Scientist: The target is small ribosomal subunit protein uS5 from the Parcubacteria group.

Target sequence: MLGIRRVARVMAGGRRFNFSVCMVLGDKKGRVGVGLGKAADTQLAIEKASRAAKRHMITLDLTKTNSIKRNISAKYCASVVEIRPSPGRGLVAGSAVRSVLELAGVTDVTAKILSRSHNSINNARAAMKALSTIVKN

Starting binder: MFPIKLSDGTDVRVFVESDATDFEEQQEIAAKLFDDLTKKFLKEGVRKIEFIQIFKDKNGNLREKRATVYGN

Predicted starting complex, target first:
Amino acid sequence: MLGIRRVARVMAGGRRFNFSVCMVLGDKKGRVGVGLGKAADTQLAIEKASRAAKRHMITLDLTKTNSIKRNISAKYCASVVEIRPSPGRGLVAGSAVRSVLELAGVTDVTAKILSRSHNSINNARAAMKALSTIVKN
Amino acid sequence: MFPIKLSDGTDVRVFVESDATDFEEQQEIAAKLFDDLTKKFLKEGVRKIEFIQIFKDKNGNLREKRATVYGN
């Protein structure tokens, strides 16, 4: 897209910025992917994130009620996330972790961010890493 | 990508940030990223895109702003 790269150069007066794009893809039926793309070009950052998210799509081994079978946790950078089954309570999760779980179609779980970090991208990636331990084959 | 088609009932949620520190620059960058994202995924037939901008406000506090667009 000529307009976007050209507009960025004009608007920024020749400044160059780095963009981080974290993309969450999900079918709400147990399939979810998370991808990170970093670039100095907006279209490239988006394309990298999209490609990574699609490549890393997983199918979760969920219960009949779309919950998880055991406690799971993971650390990504400074982010530590714990997700545990909580029958009958729906999805209880913070911001970015909620986004990953929602698009995965996960419910009846309680997720906590155990770290002090509020970085949404790292929290989403920590959640994805935890979910990667309960993949259906 | 081979494993999944985005038009197959897939929702998209995107978190974006940049290394820009000026508030107005962050908003201009977010608008540009939003436009690029929308054009890409509307071509792919995605039903819903949720865009989440991570930015520092004028006091230096980390904030999130959301926009949603539905596909055709």
């Amino acid at each position: 897209m000529l307009g976007i790269r050209r507009v960025a150069r004009v608007m920024a007066g020749g400044r160059r910025f780095n963009f981080s794009v974290c993309m969450v893809l999900g079918d709400k039926k147990g399939r979810v992917g998370v991808g990170l793309g970093k670039a100095a070009d907006t279209q490239l950052a988006i394309e990298k994130a999209s490609r990574a998210a699609k490549r890393h799509m997983i199918t979760l081994d969920l219960t009949k009620t779309n919950s998880i079978k055991r406690n799971i946790s993971a650390k990504y950078c400074a982010s530590v996330v714990e997700i545990r089954p909580s029958p009958g309570r729906g999805l209880v999760a913070g911001s970015a972790v909620r986004s990953v779980l929602e698009l995965a179609g996960v419910t009846d779980v309680t997720a906590k961010i155990l770290s002090r970090s509020h970085n949404s991208i790292n929290n989403a990636r920590a959640a994805m890493k935890a979910l990667s331990t309960i993949v259906k084959n | 990508m081979f494993p999944i088609k985005l038009s197959d009932g897939t929702d998209v949620r995107v978190f974006v940030e940049s290394d820009a520190t000026d508030f107005e620059e962050q908003q201009e960058i977010a608008a540009k990223l939003f436009d690029d994202l929308t054009k890409k995924f509307l071509k792919e037939g995605v039903r819903k895109i949720e865009f989440i901008q991570i930015f520092k406000d004028k006091n230096g506090n980390l904030r999130e702003k959301r926009a949603t667009v539905y596909g055709n």

Every structure and binding effect discussed here is a computational prediction, not a measurement.

In the binder, Ile29 touches target Phe17 and Phe19, and Glu44 forms a salt bridge with target Lys54. True or false: I29F/E44D would outperform the starting design.

Colleague: False, it is predicted to underperform, so the start remains the current lead. Binder Phe29 touches the same rings, Asp44 loses the bridge, and Asp19 loses a hydrogen bond to target Asn18. The bulkier ring may disturb that loop, though neither mutation is isolated.

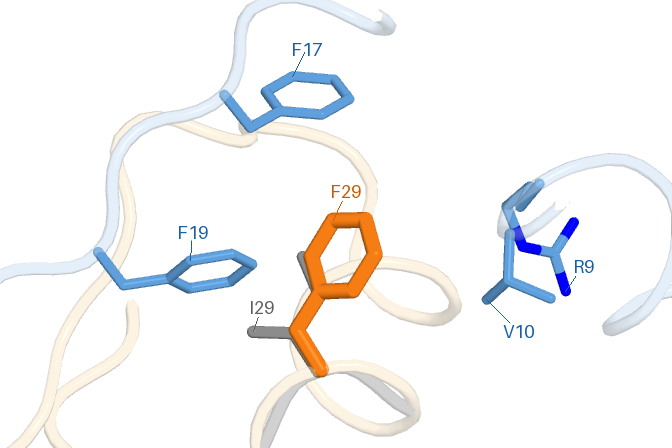
I29F beside target Arg9, Val10, Phe17 and Phe19, with the old side chain gray, the new one orange and target residues blue. Each close-up shows one of several predicted models, with close polar atoms joined by dashes; the text goes by what most predictions agree on, which may be fewer bonds.

Scientist: Binder Glu17 pairs backbones with target Ser20 and touches Ile121, while binder Leu37 rests against target Ile46. Can you tell me whether E17K/L37V improves or worsens binding?

Colleague: It improves predicted binding and becomes the current lead. Both positions keep their partners, and binder Lys17 also leans on target Ser20. That contact or a better fit of the smaller valine could be responsible.

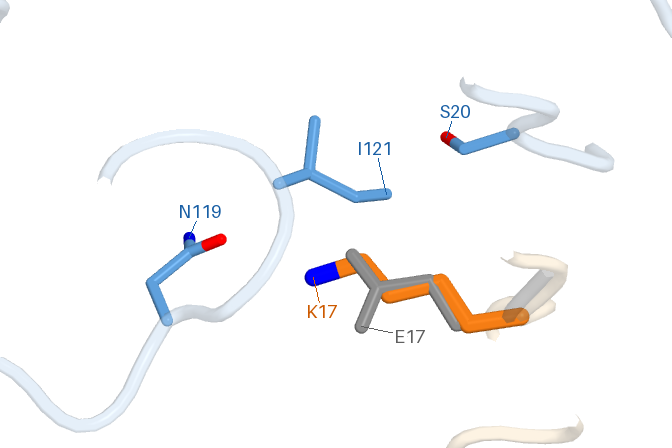
E17K beside target Ser20, Asn119 and Ile121.

Scientist: Binder Ser18 touches target Phe19, and binder Asp19 lies against target Phe17 while hydrogen-bonding to Asn18. Would S18D/D19T bind any differently from the current lead?

Colleague: Yes, far more weakly, by prediction. Binder Asp18 keeps its partner, but Thr19 only grazes target Phe17 and Asn18. Losing those hydrogen bonds probably loosens this end of the binder's first strand.

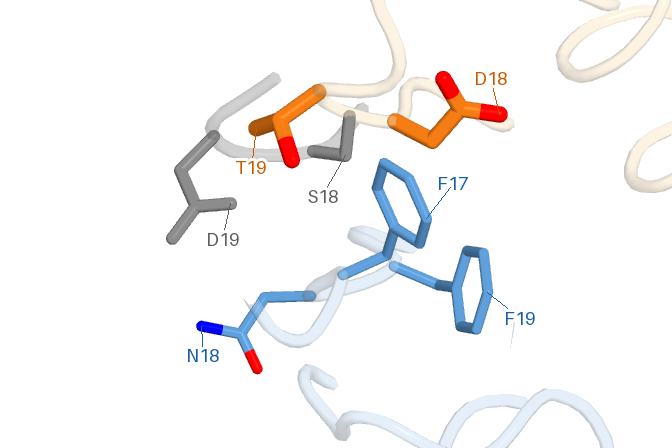
S18D/D19T beside target Phe17, Asn18 and Phe19.

Scientist: Binder Met1 touches target Arg55, and binder Lys17 touches target Ser20 and Ile121. What's the binding outcome of M1N/K17E?

Colleague: No meaningful shift is predicted, so the current lead stays. Binder Asn1 hardly reaches its partner, while Glu17 keeps the backbone bond and the contact with target Ile121. Since this reverses E17K, L37V may explain the earlier gain, although M1N clouds the comparison.

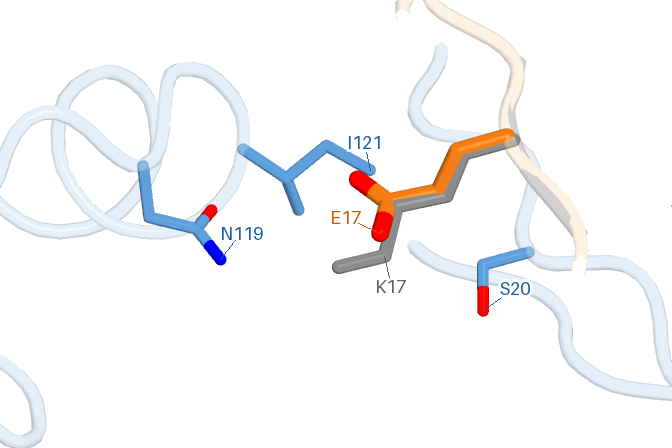
K17E beside target Ser20, Asn119 and Ile121.

Scientist: Binder Asp19 bonds to target Asn18, and binder Lys40 touches target Ile46 and bridges to Glu47. True or false: D19H/K40S would outperform the current lead.

Colleague: False, it is expected to bind much more weakly. Binder His19 touches target Phe17 and Asn18 without hydrogen bonds, and binder Ser40 makes no lasting contact. Either loss of polar interactions could be costly.

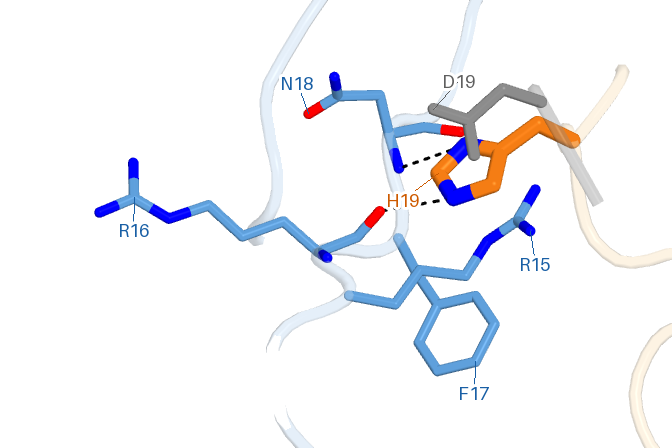
D19H beside target Arg15, Arg16, Phe17 and Asn18.

Scientist: Binder Lys32 rests on target Thr42, while binder Leu62 has no regular partner. Does K32M/L62Y improve or worsen binding?

Colleague: Neither; it looks neutral in the prediction and isn't kept. Binder Met32 still touches target Thr42, and binder Tyr62 gains no partner. The contact at position 32 apparently needs no charge.

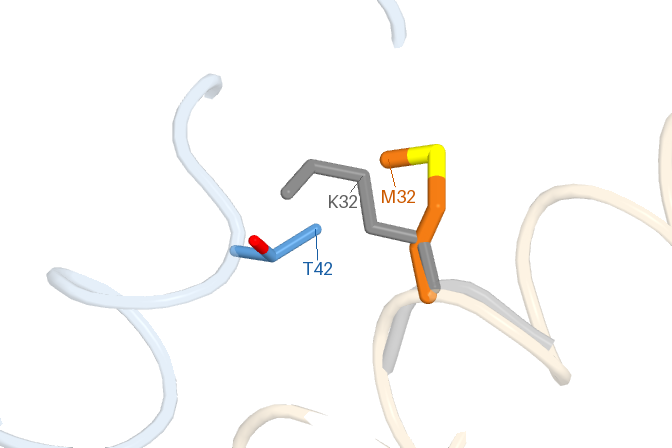
K32M beside target Thr42.

Scientist: Binder Val12 and Val14 both touch target Met23, and the former also reaches Leu25. Would V12G/V14P bind any differently?

Colleague: Yes, far more weakly in the prediction, with no reliable placement from which to read contacts. Glycine removes a hydrophobic side chain and proline lacks a backbone NH, so together they plausibly disrupt the strand that pairs with the target.

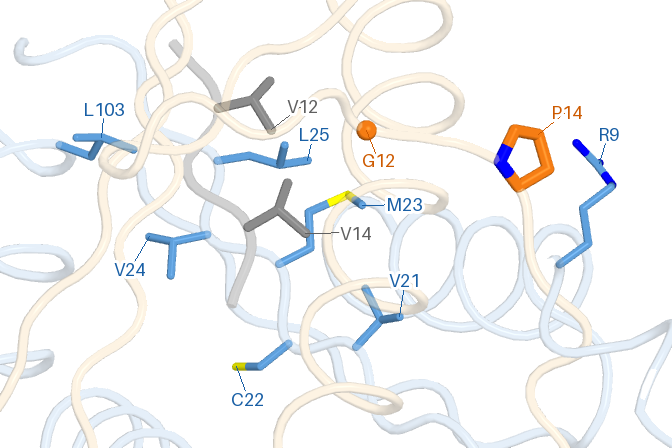
V12G/V14P laid onto the earlier design's pose, beside target Arg9, Val21, Cys22, Met23, Val24, Leu25 and Leu103.

Scientist: Binder Lys40 meets target Ile46 and Glu47, close to the like-charged Lys54; binder Leu62 remains unengaged. What's the outcome of K40R/L62V?

Colleague: No meaningful shift in computed binding, so neither is kept. Binder Arg40 retains only the salt bridge, and Val62 finds no partner. Lost packing and relieved repulsion may cancel.

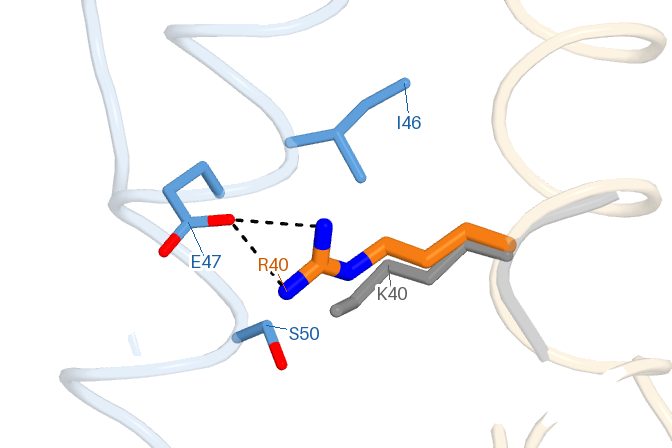
K40R beside target Ile46, Glu47 and Ser50.

Scientist: Binder Val12 sits against target Met23 and Leu25, and binder Ser18 against target Phe19. True or false: the V12S/S18D mutant would outperform the current lead.

Colleague: False, it is predicted to fall far short. Binder Ser12 merely brushes target Val24, Leu25 and Leu103, while binder Asp18 keeps its contact. Serine probably suits this hydrophobic patch poorly, but S18D has now appeared in two large losses and may contribute.

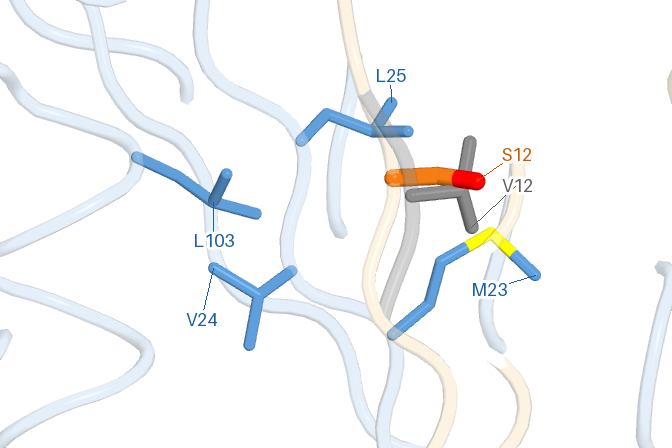
V12S beside target Met23, Val24, Leu25 and Leu103.

Scientist: Binder Arg13 pairs backbones with target Val24, contacts Ser99 and Leu103, and bridges to Glu102. Binder Val14 touches target Met23. Can you tell me whether R13G/V14Y improves or worsens binding?

Colleague: It greatly worsens predicted binding. Binder Gly13 keeps only the backbone bond, while Tyr14 touches target Val21 and Met23. Losing arginine's reach to the target helix is a likely cause, though tyrosine's bulk could matter too.

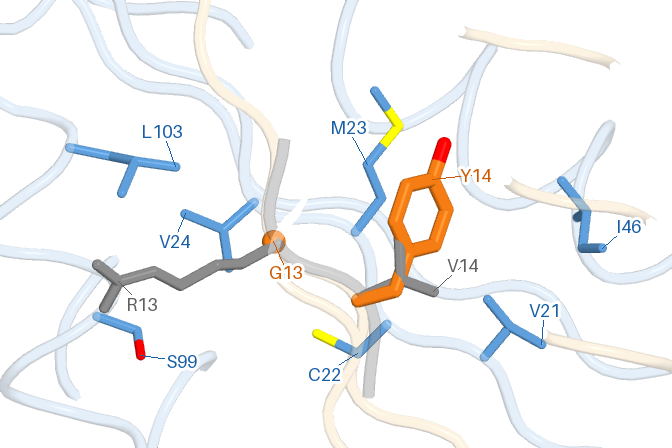
R13G/V14Y beside target Val21, Cys22, Met23, Val24, Ile46, Ser99 and Leu103.

Scientist: Binder Asp19 holds target Phe17 and Asn18, and binder Val37 touches target Ile46. Would D19M/V37H bind any differently?

Colleague: Yes, it is predicted to bind far more weakly, and its position is too uncertain to assign contacts. Methionine cannot reproduce aspartate's hydrogen bonding, and histidine may be too polar or bulky against isoleucine.

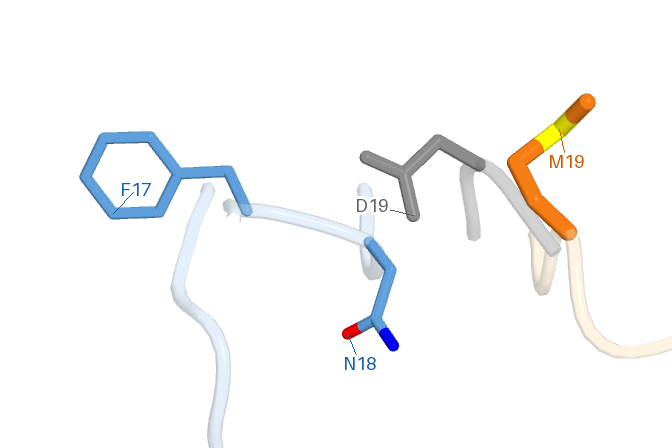
D19M beside target Phe17 and Asn18.

Scientist: Binder Arg13 bridges to target Glu102, and binder Asp19 bonds to target Asn18. What's the binding outcome of R13E/D19E?

Colleague: A predicted reduction. Both keep their backbone pairing, but binder Glu13 loses target Glu102 and Leu103, while binder Glu19 loses target Phe17 and a hydrogen bond to Asn18. Charge reversal at one site and extra length at the other may both hurt.

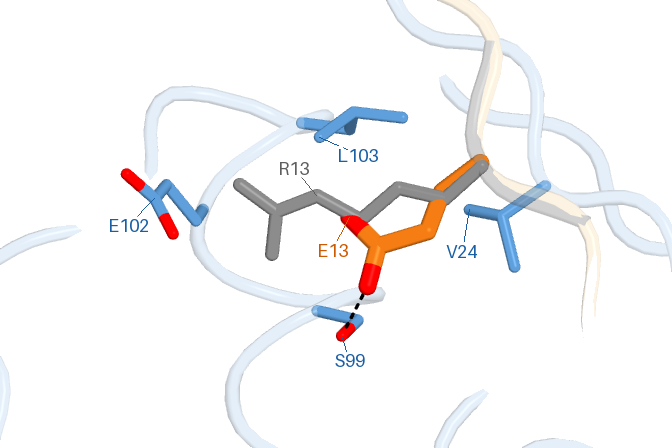
R13E beside target Val24, Ser99, Glu102 and Leu103.

Scientist: Binder Glu44 bridges to target Lys54, and binder Leu62 lacks a stable contact. True or false: E44F/L62T would outperform the current lead.

Colleague: False, the two are predicted to tie, so the current lead stays. Neither new residue engages the target steadily. The bridge seems dispensable, perhaps because binder Lys40 also no longer sits near target Lys54.

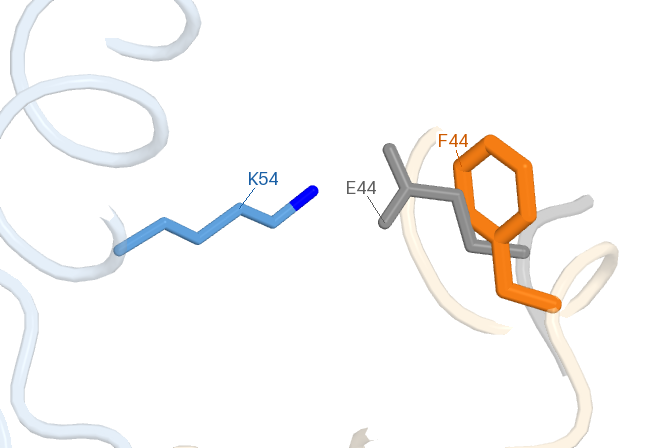
E44F beside target Lys54.

Scientist: Binder Ile29 touches target Phe17 and Phe19, while binder Asp36 hydrogen-bonds to target Thr42 and touches Gln43. Does I29Y/D36H improve or worsen binding?

Colleague: It worsens modelled binding, even though binder Tyr29 adds target Met11 and binder His36 adds target Ile46. Binder Lys32 and Lys40 lose packing, and Asp19 loses a hydrogen bond, as it did alongside I29F. An aromatic ring at position 29 may crowd that loop.

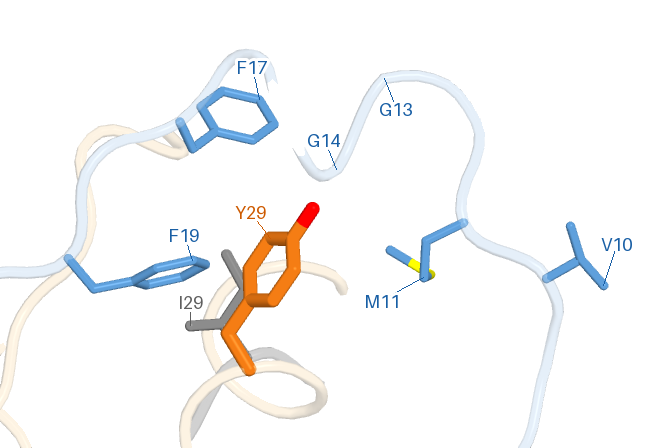
I29Y beside target Val10, Met11, Gly13, Gly14, Phe17 and Phe19.

Scientist: Binder Asp19 engages target Phe17 and Asn18, and binder Asp36 engages target Thr42 and Gln43. Would D19A/D36E bind any differently?

Colleague: Yes, more weakly, by prediction. Binder Glu36 adds a bond to the backbone of target Gln43 and touches Ile46, but binder Ala19 retains only its backbone pairing. That loss probably outweighs anything glutamate adds.

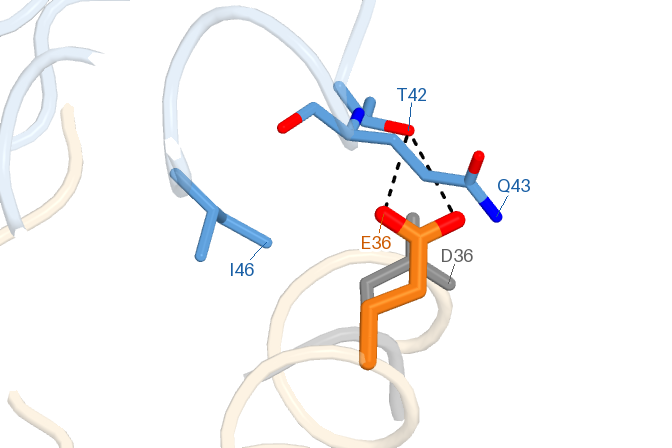
D36E beside target Thr42, Gln43 and Ile46.

Scientist: Binder Lys5 has no lasting contact, and Asp36 meets target Thr42 and Gln43. What's the binding outcome of K5D/D36E?

Colleague: A predicted improvement, making this mutant the current lead. Binder Asp5 has no partner either, and Glu36 keeps the same ones, so the contacts don't explain the gain. It does point to D19A as the previous mutant's liability.

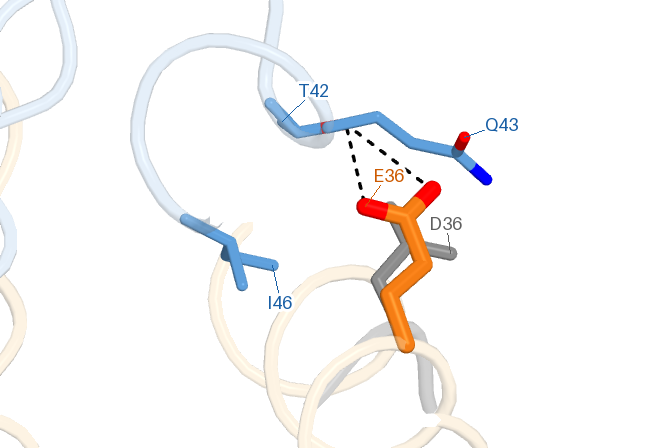
D36E beside target Thr42, Gln43 and Ile46.

Scientist: Binder Asp11 pairs backbones with target Gly26 and touches Leu103, while binder Phe41 rests on target Met23. True or false: D11P/F41L would outperform the current lead.

Colleague: True, it is predicted to bind better, and both mutations carry forward. Binder Pro11 loses the backbone bond, but both positions keep their packing partners. Binder Phe2 now touches target Leu25 and Lys54, and the backbone of binder Pro3 bonds to target Arg31. Proline's rigidity or leucine's smaller size may let the N-terminal loop settle there.

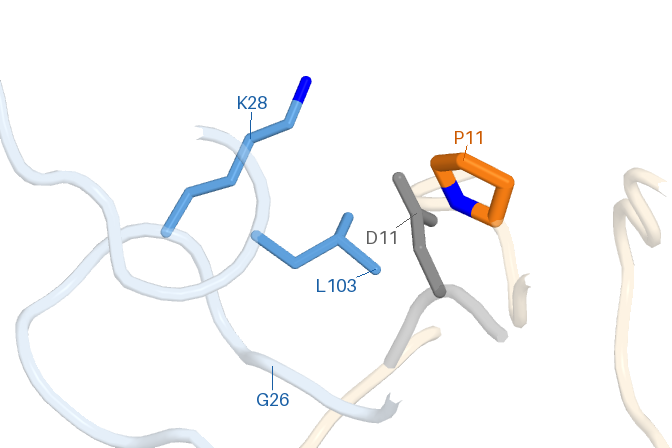
D11P beside target Gly26, Lys28 and Leu103.

Scientist: Binder Val12 touches target Met23 and Leu25, and binder Glu25 touches target Val10. Can you tell me whether V12P/E25A improves or worsens binding?

Colleague: It worsens predicted binding. Binder Pro12 keeps only target Leu25, binder Ala25 scarcely reaches its partner, and the new N-terminal contacts vanish. Proline may distort the start of the strand.

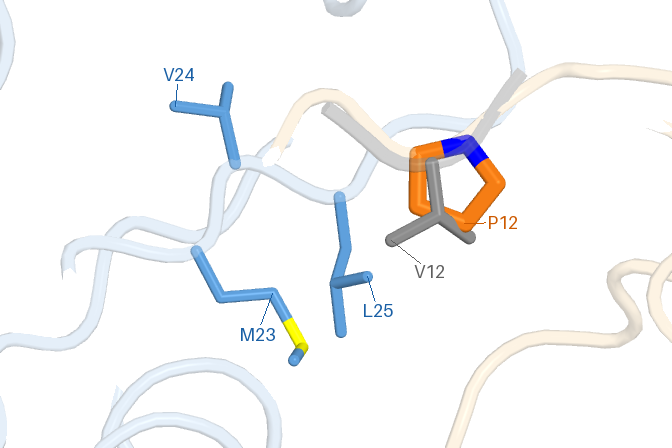
V12P beside target Met23, Val24 and Leu25.

Scientist: Which design comes out best overall?

Colleague: The one carrying K5D/D11P/E17K/D36E/L37V/F41L. It is predicted to bind far better than the start, with a confidently modelled interface.

Final binder: MFPIDLSDGTPVRVFVKSDATDFEEQQEIAAKLFDEVTKKLLKEGVRKIEFIQIFKDKNGNLREKRATVYGN

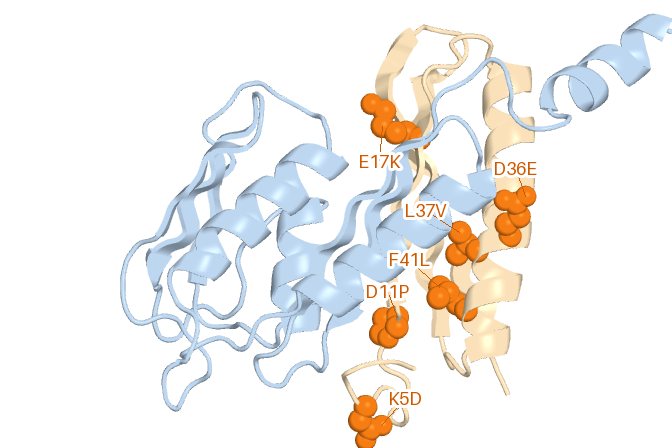
The final complex, with the target pale blue, the binder pale orange and side chains that differ from the start as orange spheres.

Scientist: What does this target want from a binder?

Colleague: The predictions favor a binder strand whose positions 13, 15, 17 and adjoining 19 pair backbones with target Val24, Cys22, Ser20 and Asn18. Mutations come in pairs, so individual preferences are inferred: hydrophobic valines at 12 and 14 against the target's Met23 and Leu25 patch, arginine at 13 reaching target Glu102, and aspartate at 19 bonding to target Asn18.

On the binder helix, they favor aliphatic side chains at 29, 37 and 41, an acid at 36 facing target Thr42, and a positive charge at 40 facing target Glu47. Binder positions 1, 17, 32, 44 and 62 look tolerant.

They disfavor replacing binder Asp19, aromatic rings at 29, serine at 12, an acid at 13 and possibly 18, and glycine or proline within the strand, although proline is accommodated just before it, at loop position 11.